Nanobody design against ribosomal protein uS15

The target is small ribosomal subunit protein uS15 from Thermomicrobium roseum.

Target sequence: MALYKAQKAAIIEQFRQHENDTGSTEVQVALLTERINILTEHLREHKHDYHSRRGLMKLVGQRRRLLRYLKRTDAQRYQALIQRLGLRG

Starting nanobody, numbered sequentially along the chain: QWQLVESGGGLVQAGGSLRLSCTASGFSIRSYLMGWYRQTAGNEREWVALILVGGIPLYADSVKGRFTISRDNAKNTVYLQMNSLKPEDTAVYYCTALGIRSPYDYGDAYWGQGTPVTVSS

Folding the sequences together gives this model.
């Protein structure tokens, strides 16, 4: 198993709500957030990397859509997720 | 040259503690998901702890409550504090760094050479 897959699997396991997988929105947001954070730090040092910048904007849009959905459908889960990920700091 | 160098391994009695360090050279760990894996003889490497770019630690069930991972981006170093060590923790411990090759692919993975840890009963 590639190192990337194992690390992704660990993130998935840690953000599931329980075995019935009611936390799949949380998992997707957690994965997006780590990718967004990595790209954000990369772009601080590589400001002219237009490929990564375009990708970052797409990931931010995807996360915003999922967070909006979660906030609308389950405000308590939304609050817990953003606190755990540091999104409203 | 991109390099990860582990240190801090050794022989310790059960119940004891060790602190592993991993220092990167040639790149900044700031934009990398850092982690520790371990390998026992005849087995595949298994993840032990990860620390996300944002600083959130994740642990395998077998080490929760005993191990603590941390990162110091200014020193380009990641740490693994291992407490309450058990003989089952005996392994070679590897530092890892995972970055992004592109916005859609986690492509860059770096491994250290490993630092052996032996926990005697």
């Amino acid at each position: 198993m590639a190192l990337y897959k194992a690390q992704k699997a660990a993130i998935i396991e840690q953000f599931r709500q329980h075995e019935n997988d009611t936390g799949s929105t949380e998992v997707q947001v957690a994965l997006l957030t780590e990718r967004i954070n990595i790209l954000t730090e990369h772009l601080r040092e590589h400001k002219h990397d237009y490929h990564s910048r375009r990708g970052l904007m797409k990931l931010v849009g995807q996360r915003r859509r999922l967070l909006r959905y979660l906030k609308r459908t389950d405000a308590q889960r939304y609050q817990a997720l953003i606190q755990r990920l540091g999104l409203r700091g | 040259q991109w390099q990860l160098v582990e240190s801090g391994g050794g022989l310790v009695q059960a119940g004891g503690s060790l602190r592993l360090s991993c220092t990167a050279s040639g790149f900044s760990i700031r934009s990398y998901l850092m982690g520790w894996y371990r390998q026992t003889a005849g087995n595949e490497r298994e993840w032990v702890a990860l620390i996300l770019v944002g600083g959130i630690p994740l642990y395998a069930d077998s080490v929760k409550g005993r191990f603590t991972i941390s990162r110091d981006n200014a020193k380009n170093t990641v740490y693994l504090q291992m407490n309450s060590l058990k003989p089952e923790d005996t392994a070679v411990y590897y530092c890892t760094a995972l970055g992004i090759r592109s916005p859609y692919d986690y492509g860059d993975a770096y491994w250290g050479q490993g630092t052996p840890v032996t926990v005697s009963s």

Every structure and binding effect described here is computed rather than measured.

Mutant 1. Nanobody Ser31 changes to Asn, Thr96 to Tyr and Asp105 to Glu. Ser31 touches target Glu41, Thr96 touches target Leu3, and Asp105 has no steady partner. Predicted binding is weaker, so the starting design remains the baseline. The mutant cannot be placed reliably on the target, leaving the cause open.

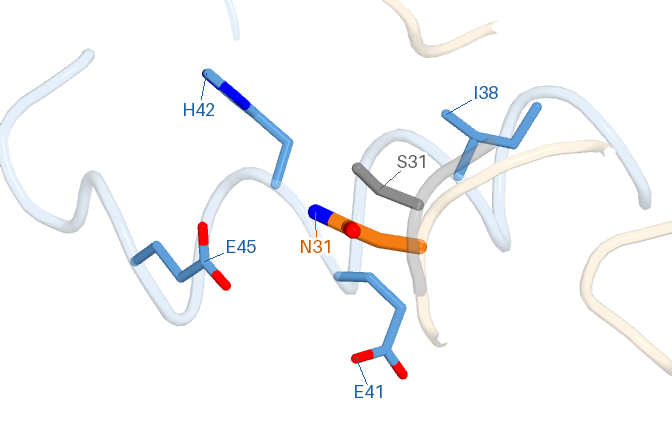
Ser31 to Asn near target Glu41 and His42, with the old side chain gray, the new one orange and target residues blue. Only one of the repeated predictions is pictured each time, with dashes for its possible hydrogen bonds; the discussion ignores those that don't recur across predictions.

Mutant 2. In the binder's CDR2, Leu50, against target Gln7, changes to Val, and Leu58, against target Ile11 and Gln14, to Tyr. The pair underperforms in silico. No dependable complex emerges; a ring at position 58 may fit poorly against the target helix.

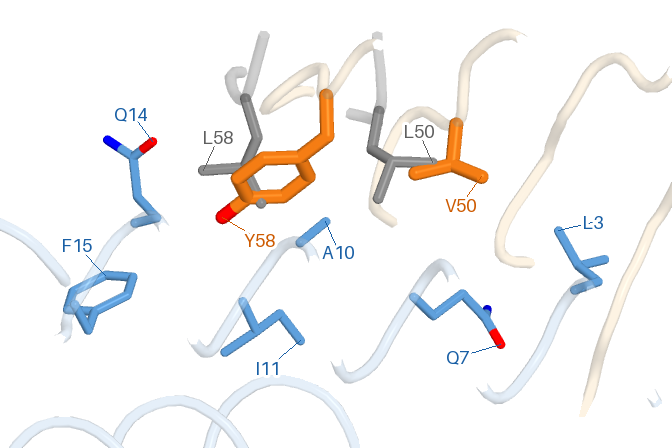
Leu58 to Tyr and Leu50 to Val near target Gln7, Ile11 and Gln14.

Mutant 3. Leu33 to Thr and Leu52 to Arg replace residues that both touch target Glu34, along with target Gln7 and Ile11 respectively. Predicted affinity is lower. The new contacts are uncertain, but losing nonpolar packing could contribute.

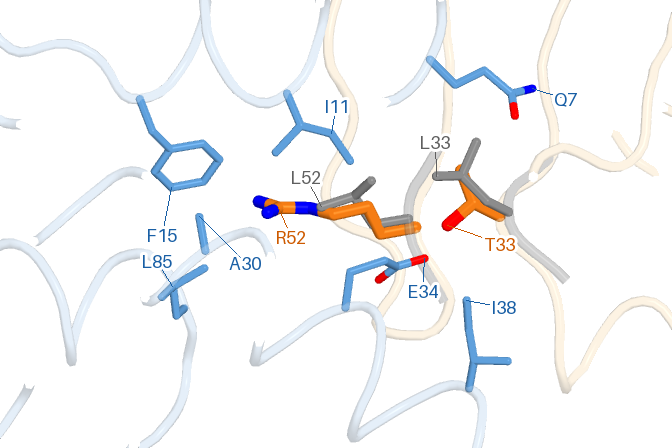
Leu33 to Thr and Leu52 to Arg, overlaid on the baseline pose near target Gln7, Ile11 and Glu34.

Mutant 4. The same leucines beside target Glu34 change again, Leu33 to Phe and Leu52 to Val. These mutations are expected to hurt. The pose is unresolved, but both replacements are nonpolar, suggesting that hydrophobicity alone is insufficient.

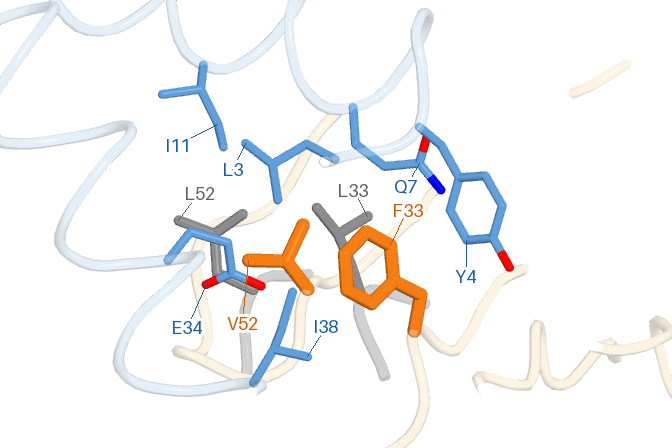
Leu33 to Phe and Leu52 to Val near target Gln7, Ile11 and Glu34.

Mutant 5. Ser28 changes to Tyr, Leu98 to His and Pro103 to Ser. Ser28 grazes target Glu45, and Leu98 meets target Tyr4 and Gln7. Pro103 rests on target His51, Ser52 and Gly55, with a backbone hydrogen bond to Arg35. The mutant underperforms in silico, and without a trustworthy structure no single mutation can be blamed.

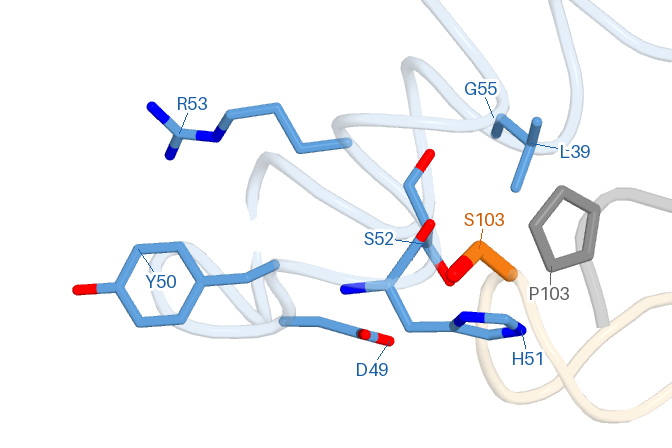
Pro103 to Ser, overlaid on the baseline pose near target His51, Ser52 and Gly55.

Mutant 6. Leu50 to Gln and Tyr59 to Gln accompany Pro103 to Asn, beside target His51. Leu50 touches target Gln7, and the Tyr59 backbone hydrogen-bonds to target Gln14. Predicted binding is weaker. The arrangement is uncertain, though removing proline's rigid ring may loosen CDR3.

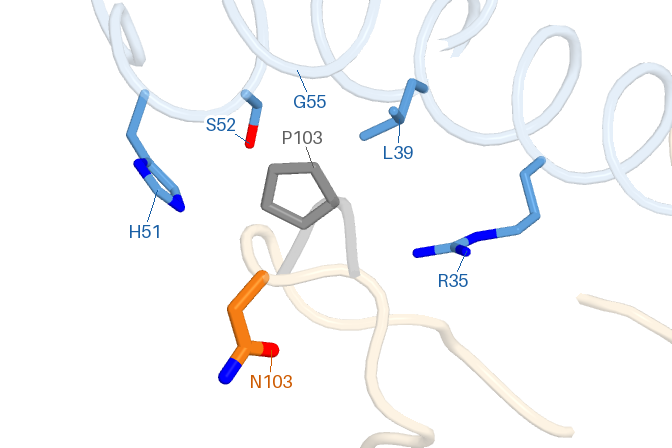
Pro103 to Asn near target Arg35, His51 and Ser52.

Mutant 7. Leu58, on target Ile11 and Gln14, changes to Phe, as does Tyr106, on target Tyr4, Arg35 and Ile38. The result is lower predicted affinity. With no reliable model, both the added ring at 58 and the missing hydroxyl at 106 remain suspects.

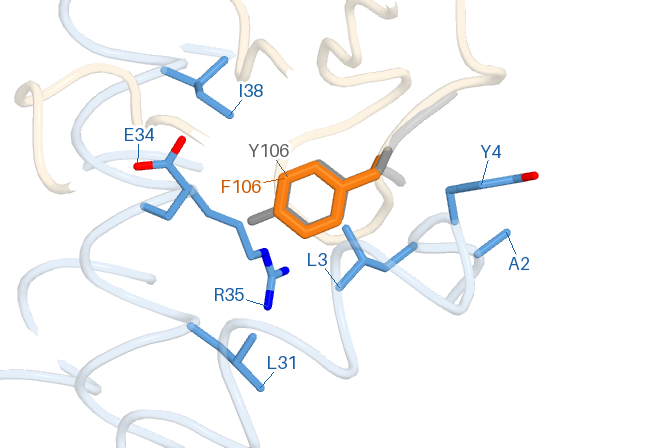
Tyr106 to Phe near target Tyr4, Arg35 and Ile38.

Mutant 8. Leu33, against target Gln7 and Glu34, changes to Lys, and Gly54, brushing target Glu34 and Asn37, to Ser. This combination is expected to hurt. Its contacts cannot be assigned, but partly burying lysine's charge may be costly even near a glutamate.

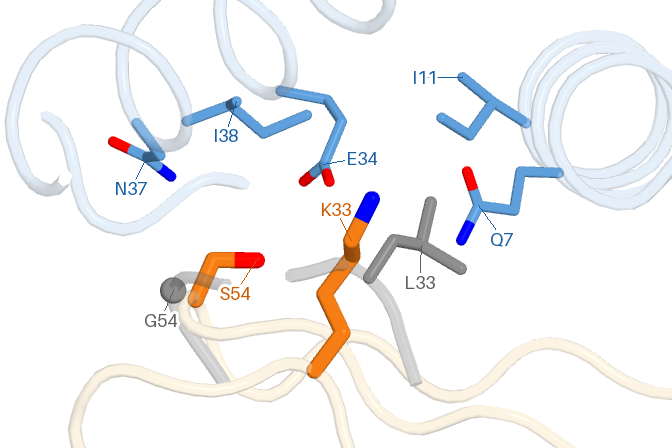
Leu33 to Lys and Gly54 to Ser near target Gln7, Glu34 and Asn37.

Mutant 9. Leu33 to Pro and Leu98 to Thr alter neighbors of target Gln7, while Gly99 to Ser alters a residue without steady contacts. Predicted binding is essentially unchanged, and the mutations are not kept. Pro33 meets target Gln7 and Ile38, Thr98 skims target Leu3 and Gln7, and Ser99 stays unengaged. Proline may preserve enough nonpolar packing to substitute for leucine.

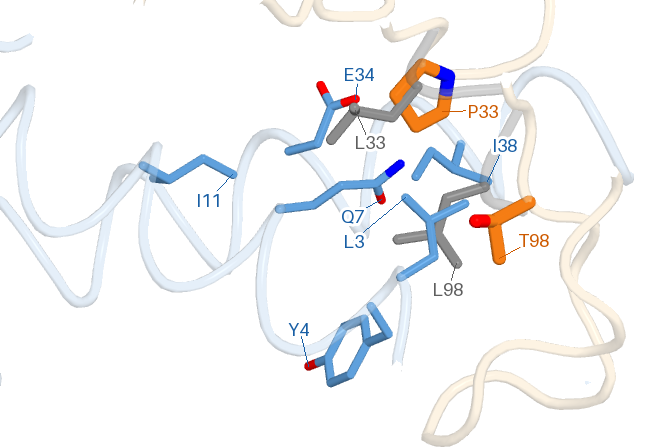
Leu33 to Pro and Leu98 to Thr near target Leu3, Gln7 and Ile38.

Mutant 10. Ser31, beside target Glu41, and Val53 both change to Ile. Val53 lies against target Glu34, Asn37 and Ile38, its backbone hydrogen-bonded to Glu34. The mutant underperforms in silico. No clear pose results; the larger side chains may crowd this helix.

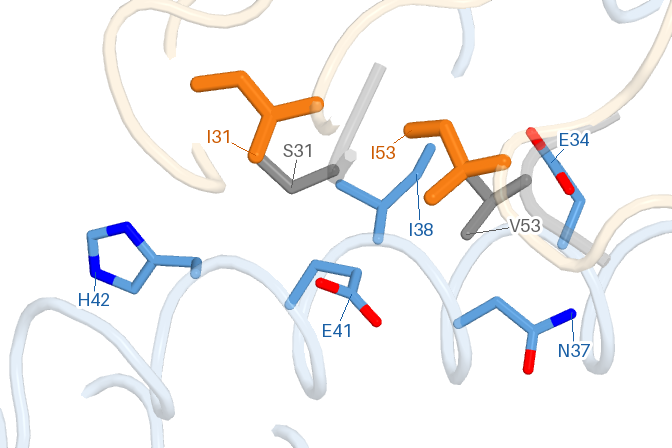
Val53 to Ile and Ser31 to Ile near target Glu34, Ile38 and Glu41.

Mutant 11. Leu58, on target Ile11 and Gln14, changes to Tyr, and Tyr106, on target Tyr4, Arg35 and Ile38, to Gln. Predicted affinity is lower. Although the geometry is unresolved, every aromatic tried at 58 has now accompanied a loss.

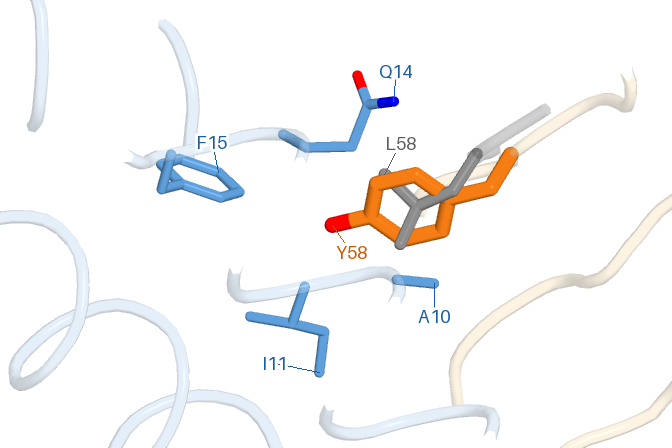
Leu58 to Tyr near target Ile11 and Gln14.

Mutant 12. In CDR3, Ile100 changes to Thr and Tyr104 to Trp. Ile100 sits on target Ile38 and Leu39, while Tyr104 only grazes target Arg35, Gly55 and Lys58. Weaker binding is predicted. The complex is uncertain, but small, polar threonine probably covers that hydrophobic patch less well.

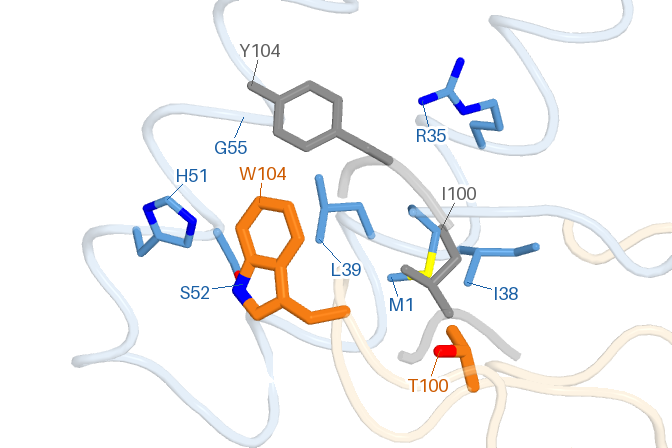
Ile100 to Thr and Tyr104 to Trp near target Arg35, Ile38 and Leu39.

Mutant 13. Ser31 to Phe and Thr96 to Tyr replace neighbors of target Glu41 and Leu3, respectively. Together they are expected to hurt. No convincing pose is found, and either site may lack room for a ring.

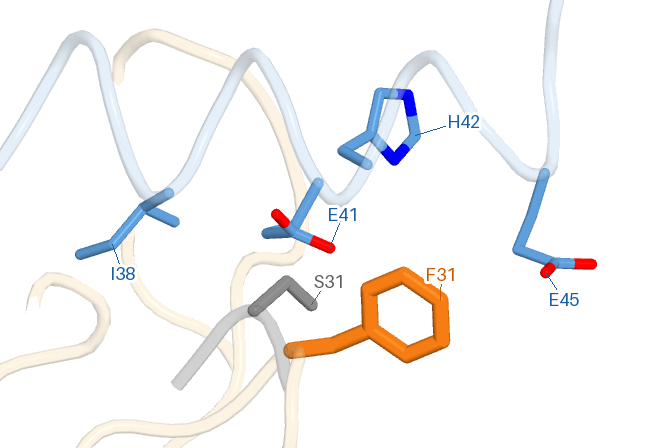
Ser31 to Phe near target Glu41 and His42.

Mutant 14. Ser31, against target Glu41, changes to Tyr, and Leu98, against target Tyr4 and Gln7, to Ser. The pair underperforms in silico. Its contacts are unknown; excess bulk at 31 or too little packing at 98 could explain it.

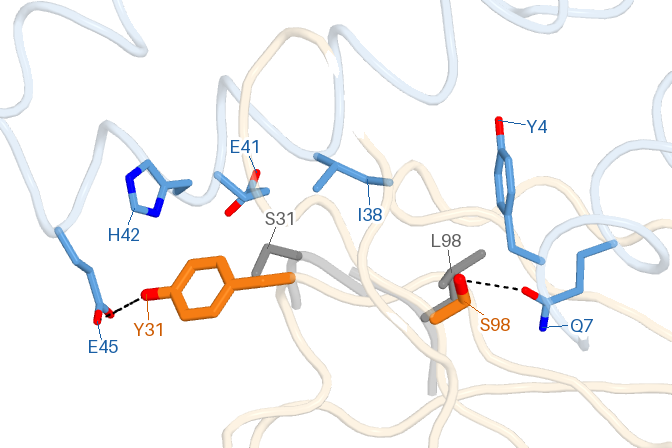
Ser31 to Tyr and Leu98 to Ser near target Tyr4, Gln7 and Glu41.

Mutant 15. Asp105, without a steady partner, changes to Gln, and Tyr106, spanning target Tyr4, Arg35 and Ile38, to Ala. Predicted affinity falls. The mutant has no reliable placement, but losing a ring that bridges target helices is a plausible cause.

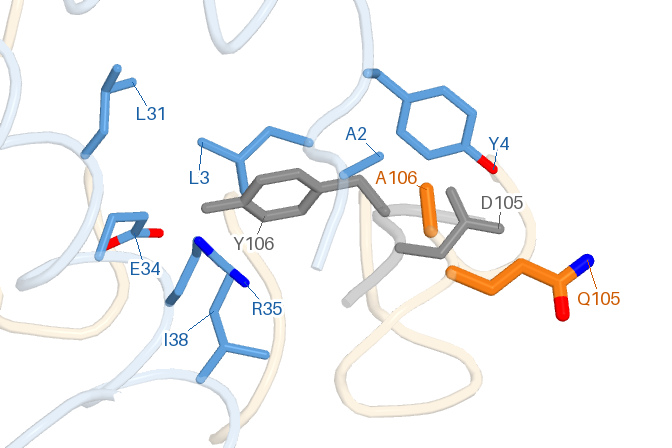
Tyr106 to Ala and Asp105 to Gln near target Tyr4, Arg35 and Ile38.

Mutant 16. Pro57, which makes no lasting contact, changes to Thr, and Leu98, on target Tyr4 and Gln7, to Val. This mutant outperforms the baseline in silico and replaces it. Thr57 remains unengaged, Val98 keeps only target Gln7, and binder Tyr37 loses its packing against target Leu3. These contacts do not explain the gain.

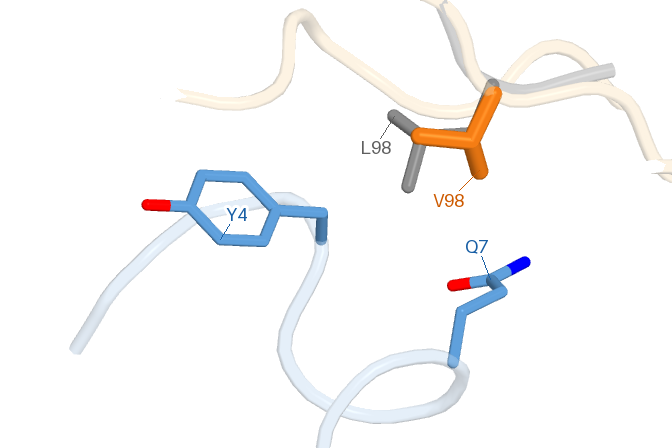
Leu98 to Val near target Tyr4 and Gln7.

Mutant 17. Leu33 changes to Ile, Leu52 to Ser and Gly54 to Ser. Both leucines touch target Glu34, Leu33 also meets target Gln7, and Gly54 brushes target Glu34 and Asn37. Predicted binding is far stronger, and all three mutations join the baseline. The pose shifts: Ile33 lies against target Leu3, Tyr4 and Gln7, and both serines hydrogen-bond to target Glu34. Binder Ser28 and Tyr37 gain hydrogen bonds to target Glu45 and the Met1 backbone, respectively, though some packing is lost elsewhere. Small hydroxyl donors probably suit the carboxylate better than leucine does. Ser54 also appears in mutant 8, so it does not guarantee a gain.

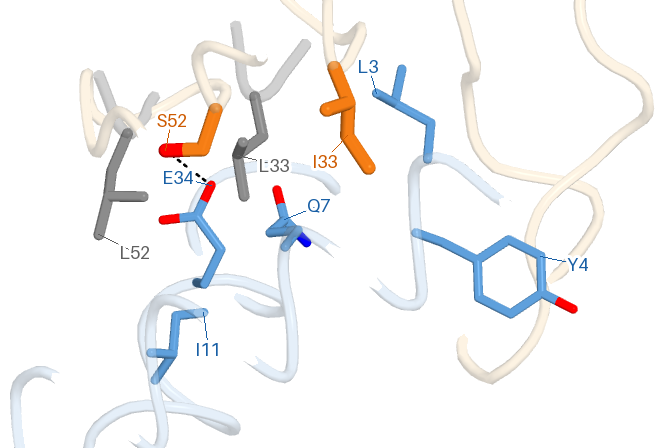
Leu33 to Ile and Leu52 to Ser near target Leu3, Tyr4, Gln7 and Glu34.

Mutant 18. Met34 changes to Ile, Thr96 to Val and Ile100 to Met. The first two graze target Leu3, while Ile100 covers target Ile38, Leu39 and His42. Predicted affinity is far lower, and the baseline stands. Met100 loses target His42 and binder Tyr104 loses target Leu59, although binder Leu58 gains target Ala6. Flexible methionine may anchor CDR3 less well than branched isoleucine, but its effect is not isolated.

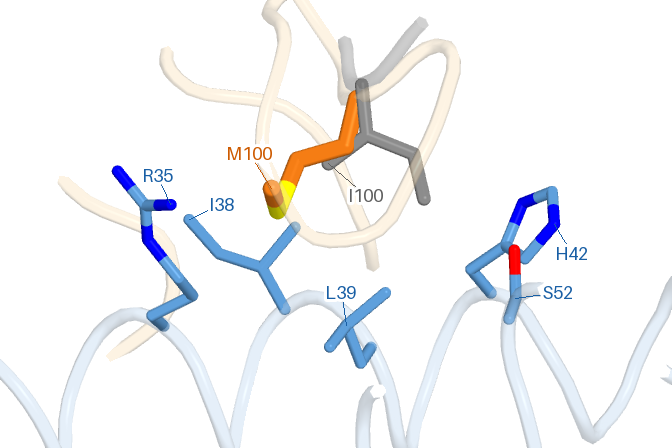
Ile100 to Met near target Ile38, Leu39 and His42.

Mutant 19. Leu50, now on target Leu3, Ala6 and Gln7, changes to Val, and Ser102, skimming target His51, to Gly. The pair is expected to help and is kept. Val50 retains the same partners, Gly102 grazes target Arg35 and Ser52, and binder Ile56 gains target Ala10 and Gln14. Binder Arg30 leaves target Glu41 and the like-charged Arg44, and binder Ser28 loses its hydrogen bond. Closer CDR2 packing and reduced repulsion may outweigh the losses. Val50 also occurs in mutant 2, so its companion mutation or the changed baseline probably matters.

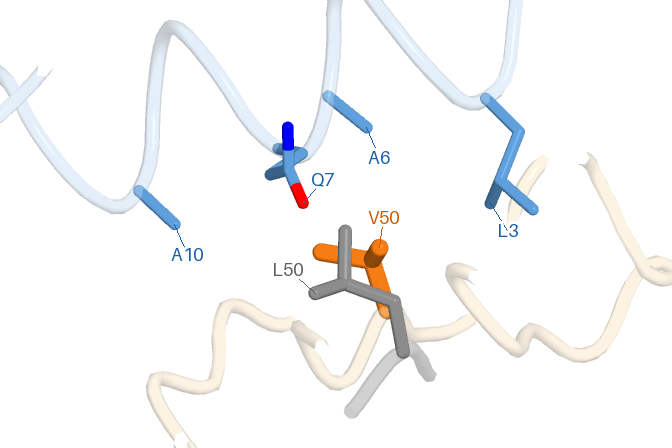
Leu50 to Val near target Leu3, Ala6 and Gln7.

The best design is mutant 19, with far stronger predicted binding than the start. It carries Leu33 to Ile, Leu50 to Val, Leu52 to Ser, Gly54 to Ser, Pro57 to Thr, Leu98 to Val and Ser102 to Gly.

Final sequence: QWQLVESGGGLVQAGGSLRLSCTASGFSIRSYIMGWYRQTAGNEREWVAVISVSGITLYADSVKGRFTISRDNAKNTVYLQMNSLKPEDTAVYYCTAVGIRGPYDYGDAYWGQGTPVTVSS

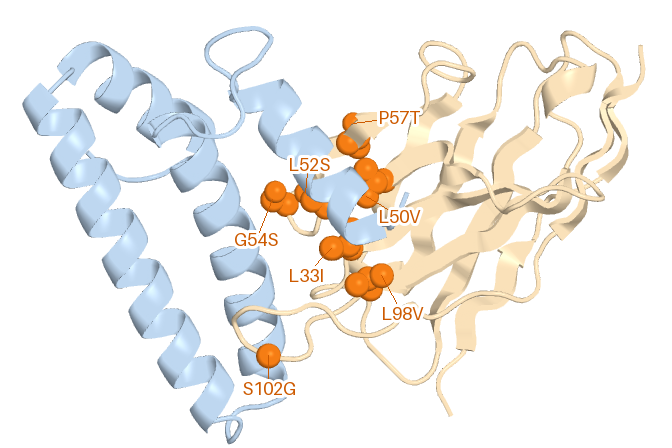
The final complex, with the target pale blue, the binder pale orange and side chains that differ from the start as orange spheres.

The predictions favor branched aliphatic residues at binder positions 33, 50 and 98 around target Leu3, and small hydrogen-bond donors at 52 and 54 facing target Glu34. Binder Ile56 and Leu58 extend the nonpolar cover around target Ala10. In CDR3, they favor keeping Ile100 on target Ile38, Leu39 and His42, Pro103 beside target His51, and Tyr106, which combines aromatic packing with hydrogen bonds to target Gln7 and Arg35.

They disfavor designs with larger residues at binder position 31, aromatics at 33, 58 or 96, polar or charged residues at 33, or the tested replacements at 100, 103 and 106. Because every mutant combines mutations, these preferences for individual positions remain inferences.